The target is a bacterial kinase.

Target sequence: MRAPILFIFSGLPATGKTTLAKMLAQHCQATYLRIDTIEQGLRDLCHIQVEGEGYRLSYRIARDNLLLGNSVVADSCNPIWLTRKEWQQVALDADEERIFWATSAPKDSTSPEIETEIDMQVAFGARMADGEEDEARISFVDIEICCSDKGEHRRRVEQRVGERIHWIDNLSLPDWEQIQNREYHPWSGEVIHIDTSHRSEEEAFQSLLAALAQHGLELAKDVK

Starting binder: MDLNLRFSREDKEELREQFRPSIDDPDPDKAAFARLVESVDLDDDDDDDELSDAAWKLGYRER

Computed backbone of the complex, before any changes:
Amino acid sequence: MRAPILFIFSGLPATGKTTLAKMLAQHCQATYLRIDTIEQGLRDLCHIQVEGEGYRLSYRIARDNLLLGNSVVADSCNPIWLTRKEWQQVALDADEERIFWATSAPKDSTSPEIETEIDMQVAFGARMADGEEDEARISFVDIEICCSDKGEHRRRVEQRVGERIHWIDNLSLPDWEQIQNREYHPWSGEVIHIDTSHRSEEEAFQSLLAALAQHGLELAKDVK
Amino acid sequence: MDLNLRFSREDKEELREQFRPSIDDPDPDKAAFARLVESVDLDDDDDDDELSDAAWKLGYRER
Repeated sequence: MRAPILFIFSGLPATGKTTLAKMLAQHCQATYLRIDTIEQGLRDLCHIQVEGEGYRLSYRIARDNLLLGNSVVADSCNPIWLTRKEWQQVALDADEERIFWATSAPKDSTSPEIETEIDMQVAFGARMADGEEDEARISFVDIEICCSDKGEHRRRVEQRVGERIHWIDNLSLPDWEQIQNREYHPWSGEVIHIDTSHRSEEEAFQSLLAALAQHGLELAKDVK
Repeated sequence: MDLNLRFSREDKEELREQFRPSIDDPDPDKAAFARLVESVDLDDDDDDDELSDAAWKLGYRER
């Protein structure tokens, strides 16, 4: 089994982000977390006004899955640096906890010179400094999905609103003006960009897989 | 357990730039966060827990 990865999706509504996130989760057999689904559940079942509880719940679920060796696909908008940093920190915290438990376990009697937690942490650090692969490392990758053709993006937004209004009485989907006025910070760090303009879902997904492979992330292969 | 956000010098500089206009924001939580970000040392992590708590409180309203 490959080391677990937290796939952090970002992008404005109606860019194809959720479609690609679901396709990737299925392809990798990863746990899929959609913040909108969790928050709507909190509203419907717990009758609360959601002010971040869905994100906090999702971070805990993602952490548990990562520590079990399961990859996770996190499907949220991430328009500002804060939410992007929060998701990245989930993977960093999970990996730190993994290392803590790996270096806190008692050594068997065949390695008496490493008998304390500090000695085990120093030995781990020395192996990493020597270039040994940490094959259990929990990592993350940021994936931004956009639709650069404004006409196509607007059409997708307006079609979405028309198709969902009668299905969900309390769910308000953003209209085009709201999306155009939404604060969305440019990415300043490493991120995989996928533009869905003028591409089928399958073409966009193949582009995502190719970008992940080029990033050094070889995922589950097709079953043939 | 809650997240343990860590803030690099670059993170703190970016936060200062983004929130400096909000130092006198009518939203008291936004104004308080803006002032906190200006006051912390850029090069140590002594304030990271306080920054993390303030960022979580404010972040729920920015999503």

All structures here are computer models, and every binding outcome is predicted from them rather than measured.

## Position 14

What happens with alanine in place of the binder's Glu14, a first-helix residue that grazes target Trp81 and Ser188?

Prediction: The substitution is computed to be neutral, so the starting design remains the current lead. Alanine makes no lasting contact, suggesting that the glutamate contributes little.

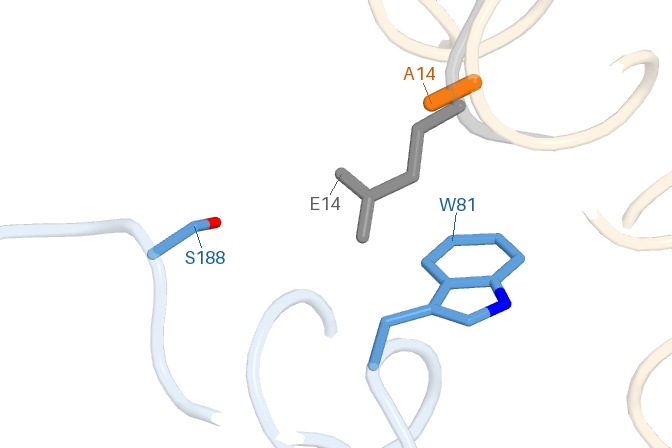
Alanine (orange) in place of Glu14 (gray), with target Trp81 and Ser188 (blue). Only one of the repeated predictions is pictured each time, with dashes for its possible hydrogen bonds; the description keeps to bonds found in a majority of the models.

## Position 5

The binder's Leu5, in the opening loop, rests against target Lys85, Glu86 and Gln89. How does glutamate fare in its place?

Prediction: This candidate is a poorer predicted binder and is dropped. It cannot be placed confidently on the target, perhaps because it trades hydrophobic packing for a negative charge beside Glu86.

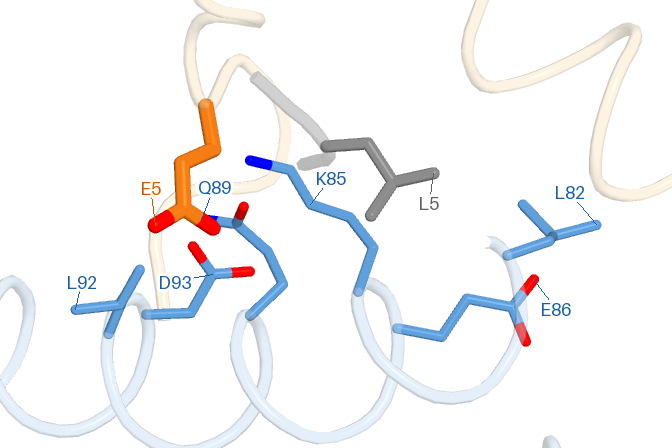
Glutamate in place of Leu5, overlaid on the earlier pose near target Lys85, Glu86 and Gln89.

## Position 2

In the same loop, Asp2 forms salt bridges with target Arg56 and Arg60. What does alanine in its place do?

Prediction: Expected binding is about the same, and the lead stands. Alanine only brushes Arg56, and binder Leu3 loses some packing, while binder Tyr60 reaches target Thr83. The salt bridges appear dispensable.

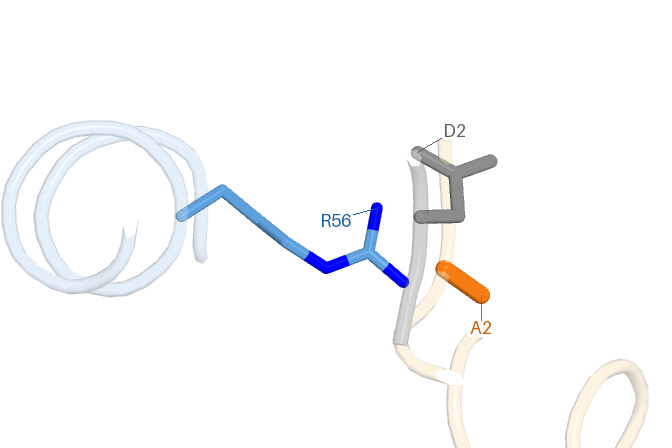
Alanine in place of Asp2 near target Arg56, with the old binder overlaid on the new pose.

## Position 60

What about alanine in place of the binder's Tyr60, which extends from the third helix onto target Glu51 and Gly52?

Prediction: Computed binding hardly moves, so tyrosine stays. Alanine has no steady partner, implying that the ring adds little in this design.

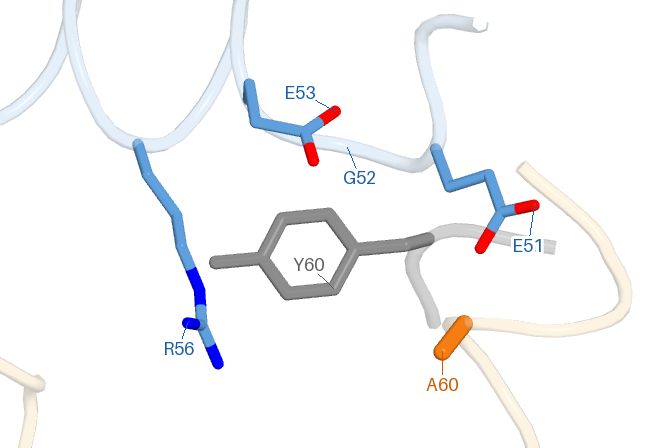
Alanine in place of Tyr60, with target Glu51, Gly52 and Arg56.

## Positions 5, 56 and 62

This candidate has histidine in place of Leu5, glutamate in place of Trp56 and phenylalanine in place of Glu62. Leu5 meets target Lys85, Glu86 and Gln89. On the third helix, Trp56 meets target Arg56, Tyr59 and Glu86, while Glu62 touches target Ile80 near Glu183. What follows?

Prediction: The combination is computed to be unfavorable and is discarded. No reliable binding arrangement emerges. Lost hydrophobic packing is a plausible cause, but no single substitution can be blamed.

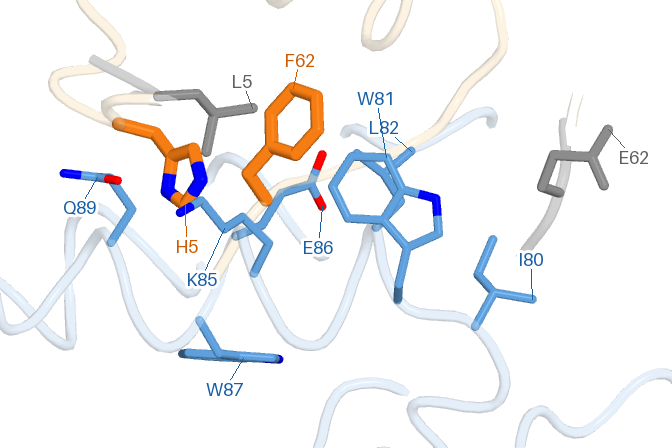
Histidine in place of Leu5 and phenylalanine in place of Glu62, overlaid on the earlier pose near target Ile80, Lys85 and Glu86.

## Position 14 again

Does glutamine in place of the binder's Glu14, on the fringe of target Trp81 and Ser188, make a difference?

Prediction: It is a comparable predicted binder, and the lead is unchanged. Glutamine skims Ser188. As with alanine, removing this charge seems unimportant.

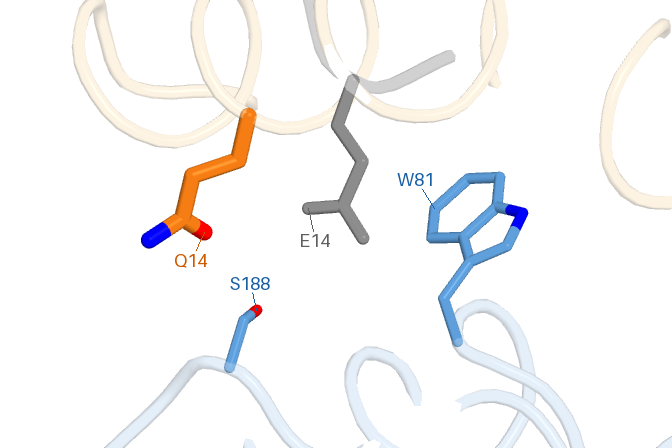
Glutamine in place of Glu14, with target Trp81 and Ser188.

## Positions 15, 55 and 63

The binder's first-helix Leu15 lies against target Trp81, its third-helix Ala55 grazes target Leu82, and its terminal Arg63 meets target Tyr55. What comes of glutamine in place of Leu15, isoleucine in place of Ala55 and leucine in place of Arg63?

Prediction: Together they are computed to be neutral, and none is kept. Gln15 retains target Trp81, Ile55 meets Trp81 and Leu82, and Leu63 covers Tyr55, Pro79, Ile80 and Thr83. Despite the broader contact, gains and losses may cancel.

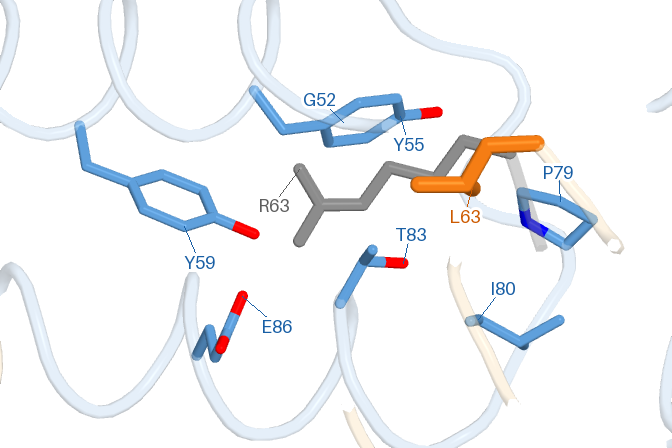
Leucine in place of Arg63, with target Tyr55, Pro79, Ile80 and Thr83.

## Position 2 again

The binder's Asp2 pairs with target Arg56 and Arg60. What if the longer glutamate takes its place?

Prediction: Modeled binding stays level, and aspartate remains. Glutamate bridges only to Arg60, again suggesting that these charge pairs matter little.

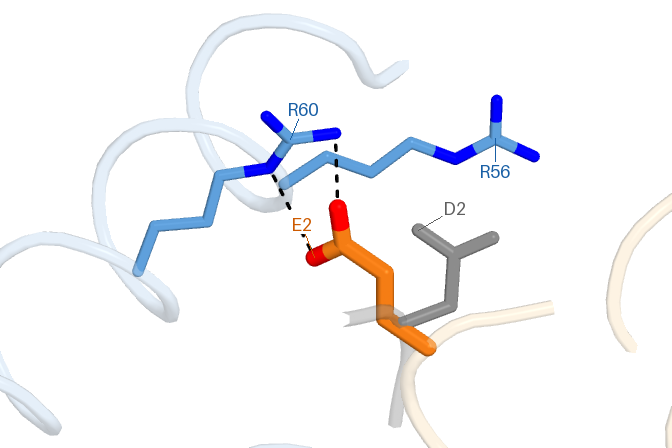
Glutamate in place of Asp2, with target Arg56 and Arg60.

## Position 18

On the binder's first helix, Gln18 leans on target His185. How does leucine do in its place?

Prediction: This candidate is expected to be a stronger binder and becomes the current lead. Leucine keeps His185 and adds target Trp81 and Pro186, whose rings probably suit a nonpolar neighbor. Binder Tyr60 also gains target Leu82 and Thr83.

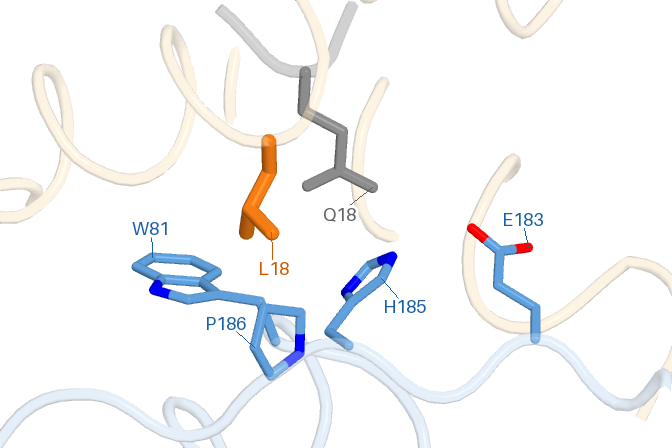
Leucine in place of Gln18, with target Trp81, His185 and Pro186.

## Positions 4, 56 and 63

The binder's loop residue Asn4 makes backbone hydrogen bonds with target Gln89 and Asp93, Trp56 touches target Arg56, and Arg63 touches target Tyr55. What happens with arginine in place of Asn4, arginine in place of Trp56 and valine in place of Arg63?

Prediction: The set is computed to be favorable and is carried forward. Binder Arg56 forms a salt bridge with target Glu86, Val63 nestles against target Tyr55, Pro79 and Ile80, and Arg4 merely brushes target Gln89. Charge pairing and nonpolar packing may both help, though their effects cannot be separated.

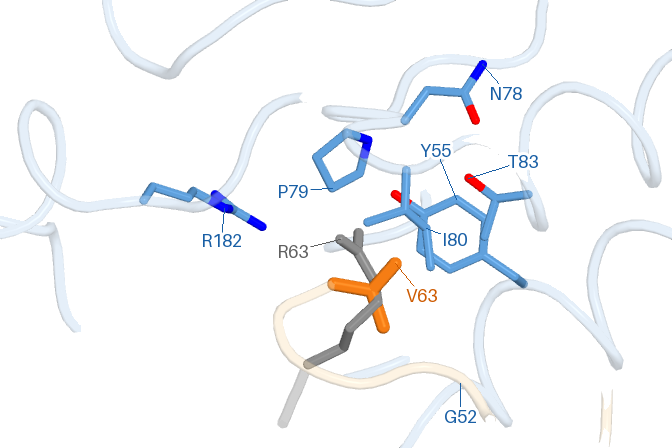
Valine in place of Arg63, with target Tyr55, Pro79 and Ile80.

## Positions 56, 62 and 63

Binder Arg56 now pairs with target Glu86, Glu62 sits against the like-charged target Glu183, and Val63 covers target Tyr55, Pro79 and Ile80. What about tryptophan in place of Arg56, histidine in place of Glu62 and arginine in place of Val63?

Prediction: A weaker binder is expected, so the lead holds. Trp56 touches target Arg56 and Glu86, His62 meets Ile80, and Arg63 only skims Glu39 and Tyr55. Losing the salt bridge and valine's packing may outweigh any relief from repulsion.

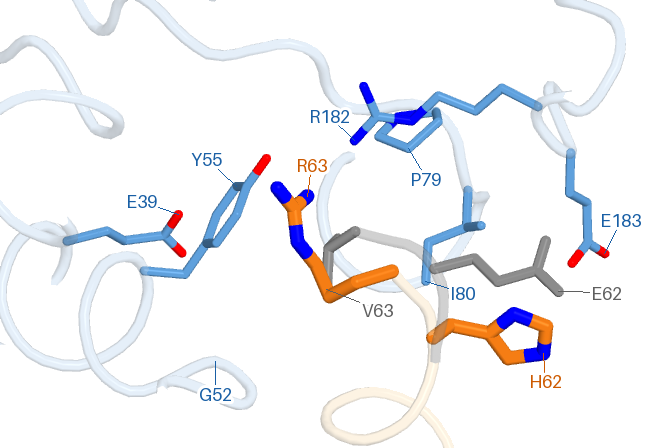
Arginine in place of Val63 and histidine in place of Glu62, with target Tyr55, Ile80 and Glu183.

## Position 15

The binder's Leu15 sits against target Trp81. What does phenylalanine in its place bring?

Prediction: This is a far poorer predicted binder, and leucine stays. Phenylalanine still touches Trp81, so the contacts do not explain the drop. Its larger ring may fit badly.

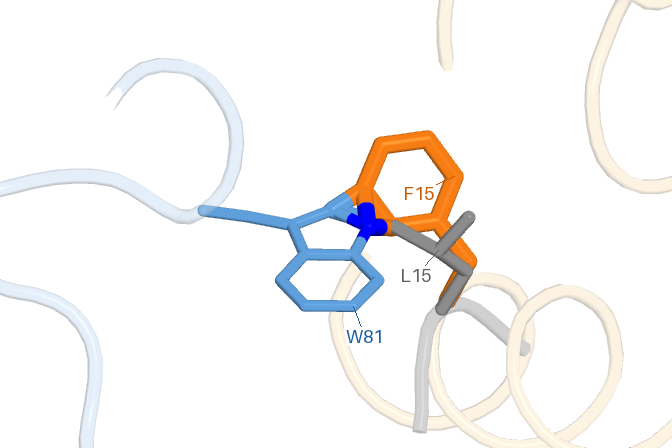
Phenylalanine in place of Leu15, with target Trp81.

## Position 11

On the binder's first helix, Asp11 touches target Lys85 and forms a salt bridge with it. Does glutamate in its place matter?

Prediction: Little changes in computed binding, and aspartate is retained. Glutamate preserves the bridge, suggesting that either acid's length will serve.

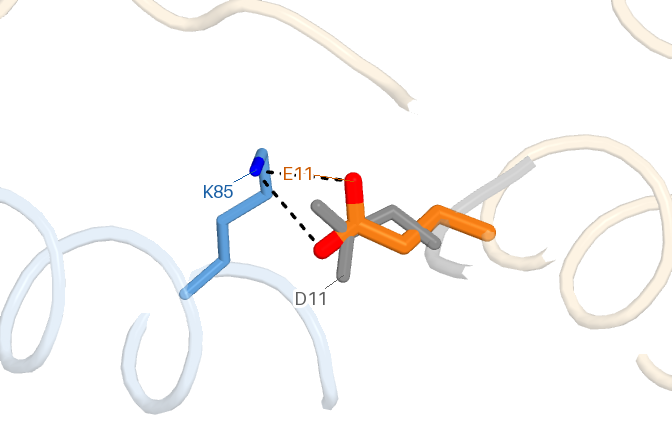
Glutamate in place of Asp11, with target Lys85.

## Position 60 again

In the current lead, Tyr60 touches target Glu51, Gly52, Arg56, Leu82 and Glu86, hydrogen bonding to the last. How does arginine fare in its place?

Prediction: The substitution is computed to be unfavorable and is left behind. Arginine finds no stable contact, binder Asp2 loses target Arg60, and Val63 loses target Pro79. Alanine's earlier neutrality suggests that tyrosine matters more in this lead, or that target Arg56 repels the added charge.

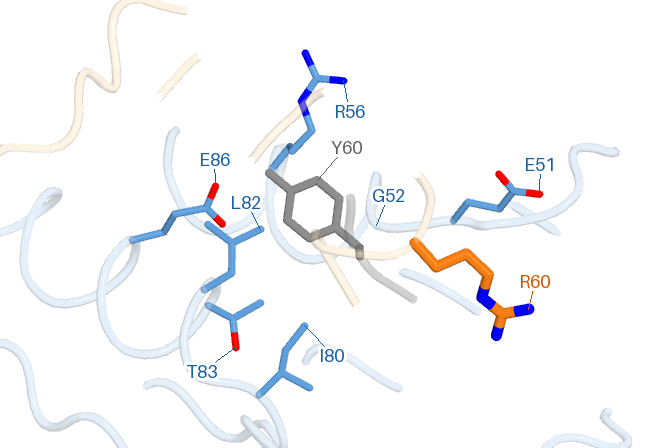
Arginine in place of Tyr60, with target Gly52, Arg56, Leu82 and Glu86.

## Position 19

What follows from leucine in place of the binder's Phe19, a first-helix residue just within reach of target His185?

Prediction: The candidate is expected to be a weaker binder and is set aside. Leucine makes no consistent target contact. So small a loss hardly explains the result, and the ring may also support the binder's fold.

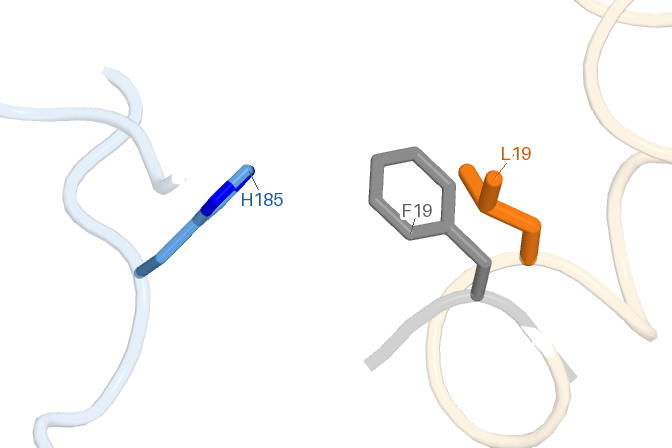
Leucine in place of Phe19, with target His185.

## Position 11 again

What happens with arginine in place of the binder's Asp11, the salt-bridge partner of target Lys85?

Prediction: It is computed to be strongly unfavorable, leaving the lead intact. The binder's placement becomes uncertain. Since glutamate is tolerated, the likely cause is attraction to Lys85 turning into repulsion.

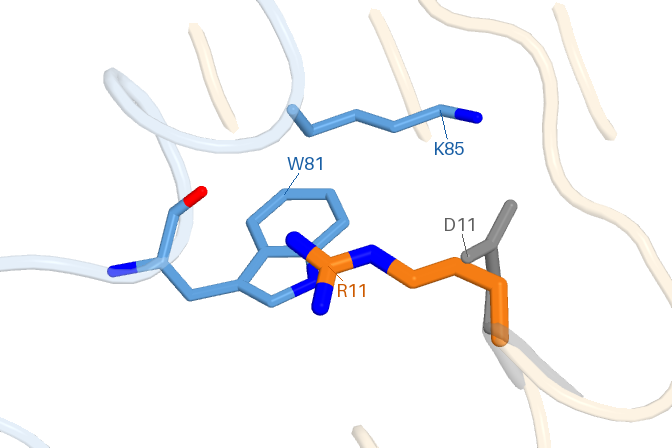
Arginine in place of Asp11, overlaid on the earlier pose near target Trp81 and Lys85.

## Position 55

On the binder's third helix, Ala55 lightly touches target Trp81 and Leu82. What does glycine in its place do?

Prediction: This candidate is a far better predicted binder and becomes the current lead. Glycine's contacts are just as light, but binder Leu18 regains target Pro186, and binder Lys30 forms a salt bridge with target Glu183. Removing a methyl group may let the binder settle differently, though the local contacts do not explain so large a gain.

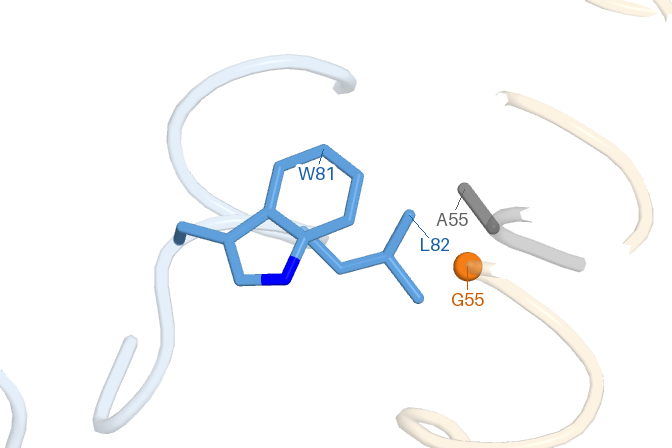
Glycine in place of Ala55, with target Trp81 and Leu82.

## Positions 7, 56 and 62

The binder's loop residue Phe7 rests on target Trp81 and Lys85. Its Arg56 touches target Leu82 and pairs with Glu86, while its Glu62 meets target Ile80 near Glu183. What comes of glutamate in place of Phe7, tyrosine in place of Arg56 and valine in place of Glu62?

Prediction: A much weaker binder is expected, and none of the substitutions is kept. The model yields no dependable complex. Lost aromatic packing and the missing salt bridge could both contribute.

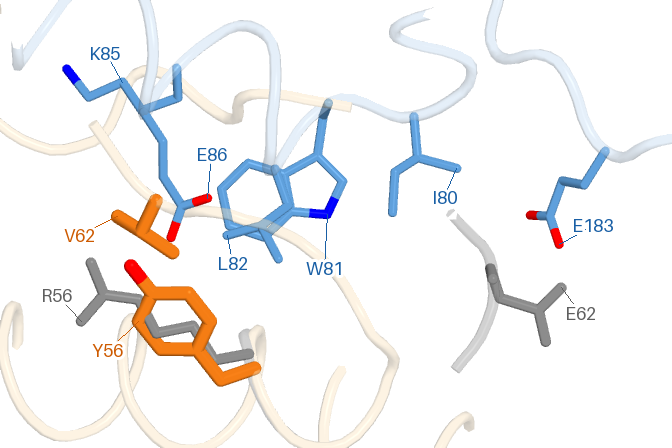
Tyrosine in place of Arg56 and valine in place of Glu62, overlaid on the earlier pose near target Ile80, Leu82 and Glu86.

## What the predictions favor

The best design overall is: MDLRLRFSREDKEELRELFRPSIDDPDPDKAAFARLVESVDLDDDDDDDELSDAGRKLGYREV

It carries arginine in place of Asn4, leucine in place of Gln18, glycine in place of Ala55, arginine in place of Trp56 and valine in place of Arg63. It is a far better predicted binder than the start, with a confidently modeled interface.

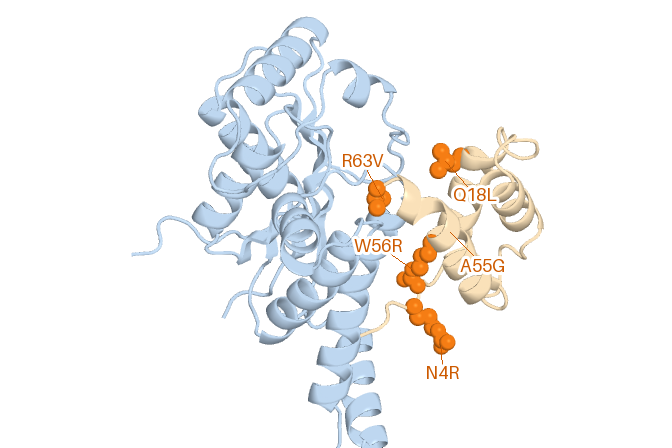
The final complex, with the target pale blue, the binder pale orange and side chains that differ from the start as orange spheres.

The predictions favor a hydrophobic cluster around target Trp81, supplied by binder Phe7, Leu15, Leu18, Phe19 and Phe33 and extending to target His185 and Pro186. Shape appears to matter: leucine is preferred to phenylalanine at binder position 15, the reverse holds at 19, and glycine is preferred to alanine at 55.

Along the target helix bearing Lys85 and Glu86, they favor a binder with leucine at 5, an acid at 11 and tyrosine at 60. Arginine at 56, paired with target Glu86, and valine at 63, against target Tyr55, Pro79 and Ile80, also look useful, though their support comes only from combined substitutions.

Binder positions 2 and 14 tolerate the substitutions tried. The predictions argue against a negative charge at 5, a positive charge at 11 or 60, and extra bulk at 15.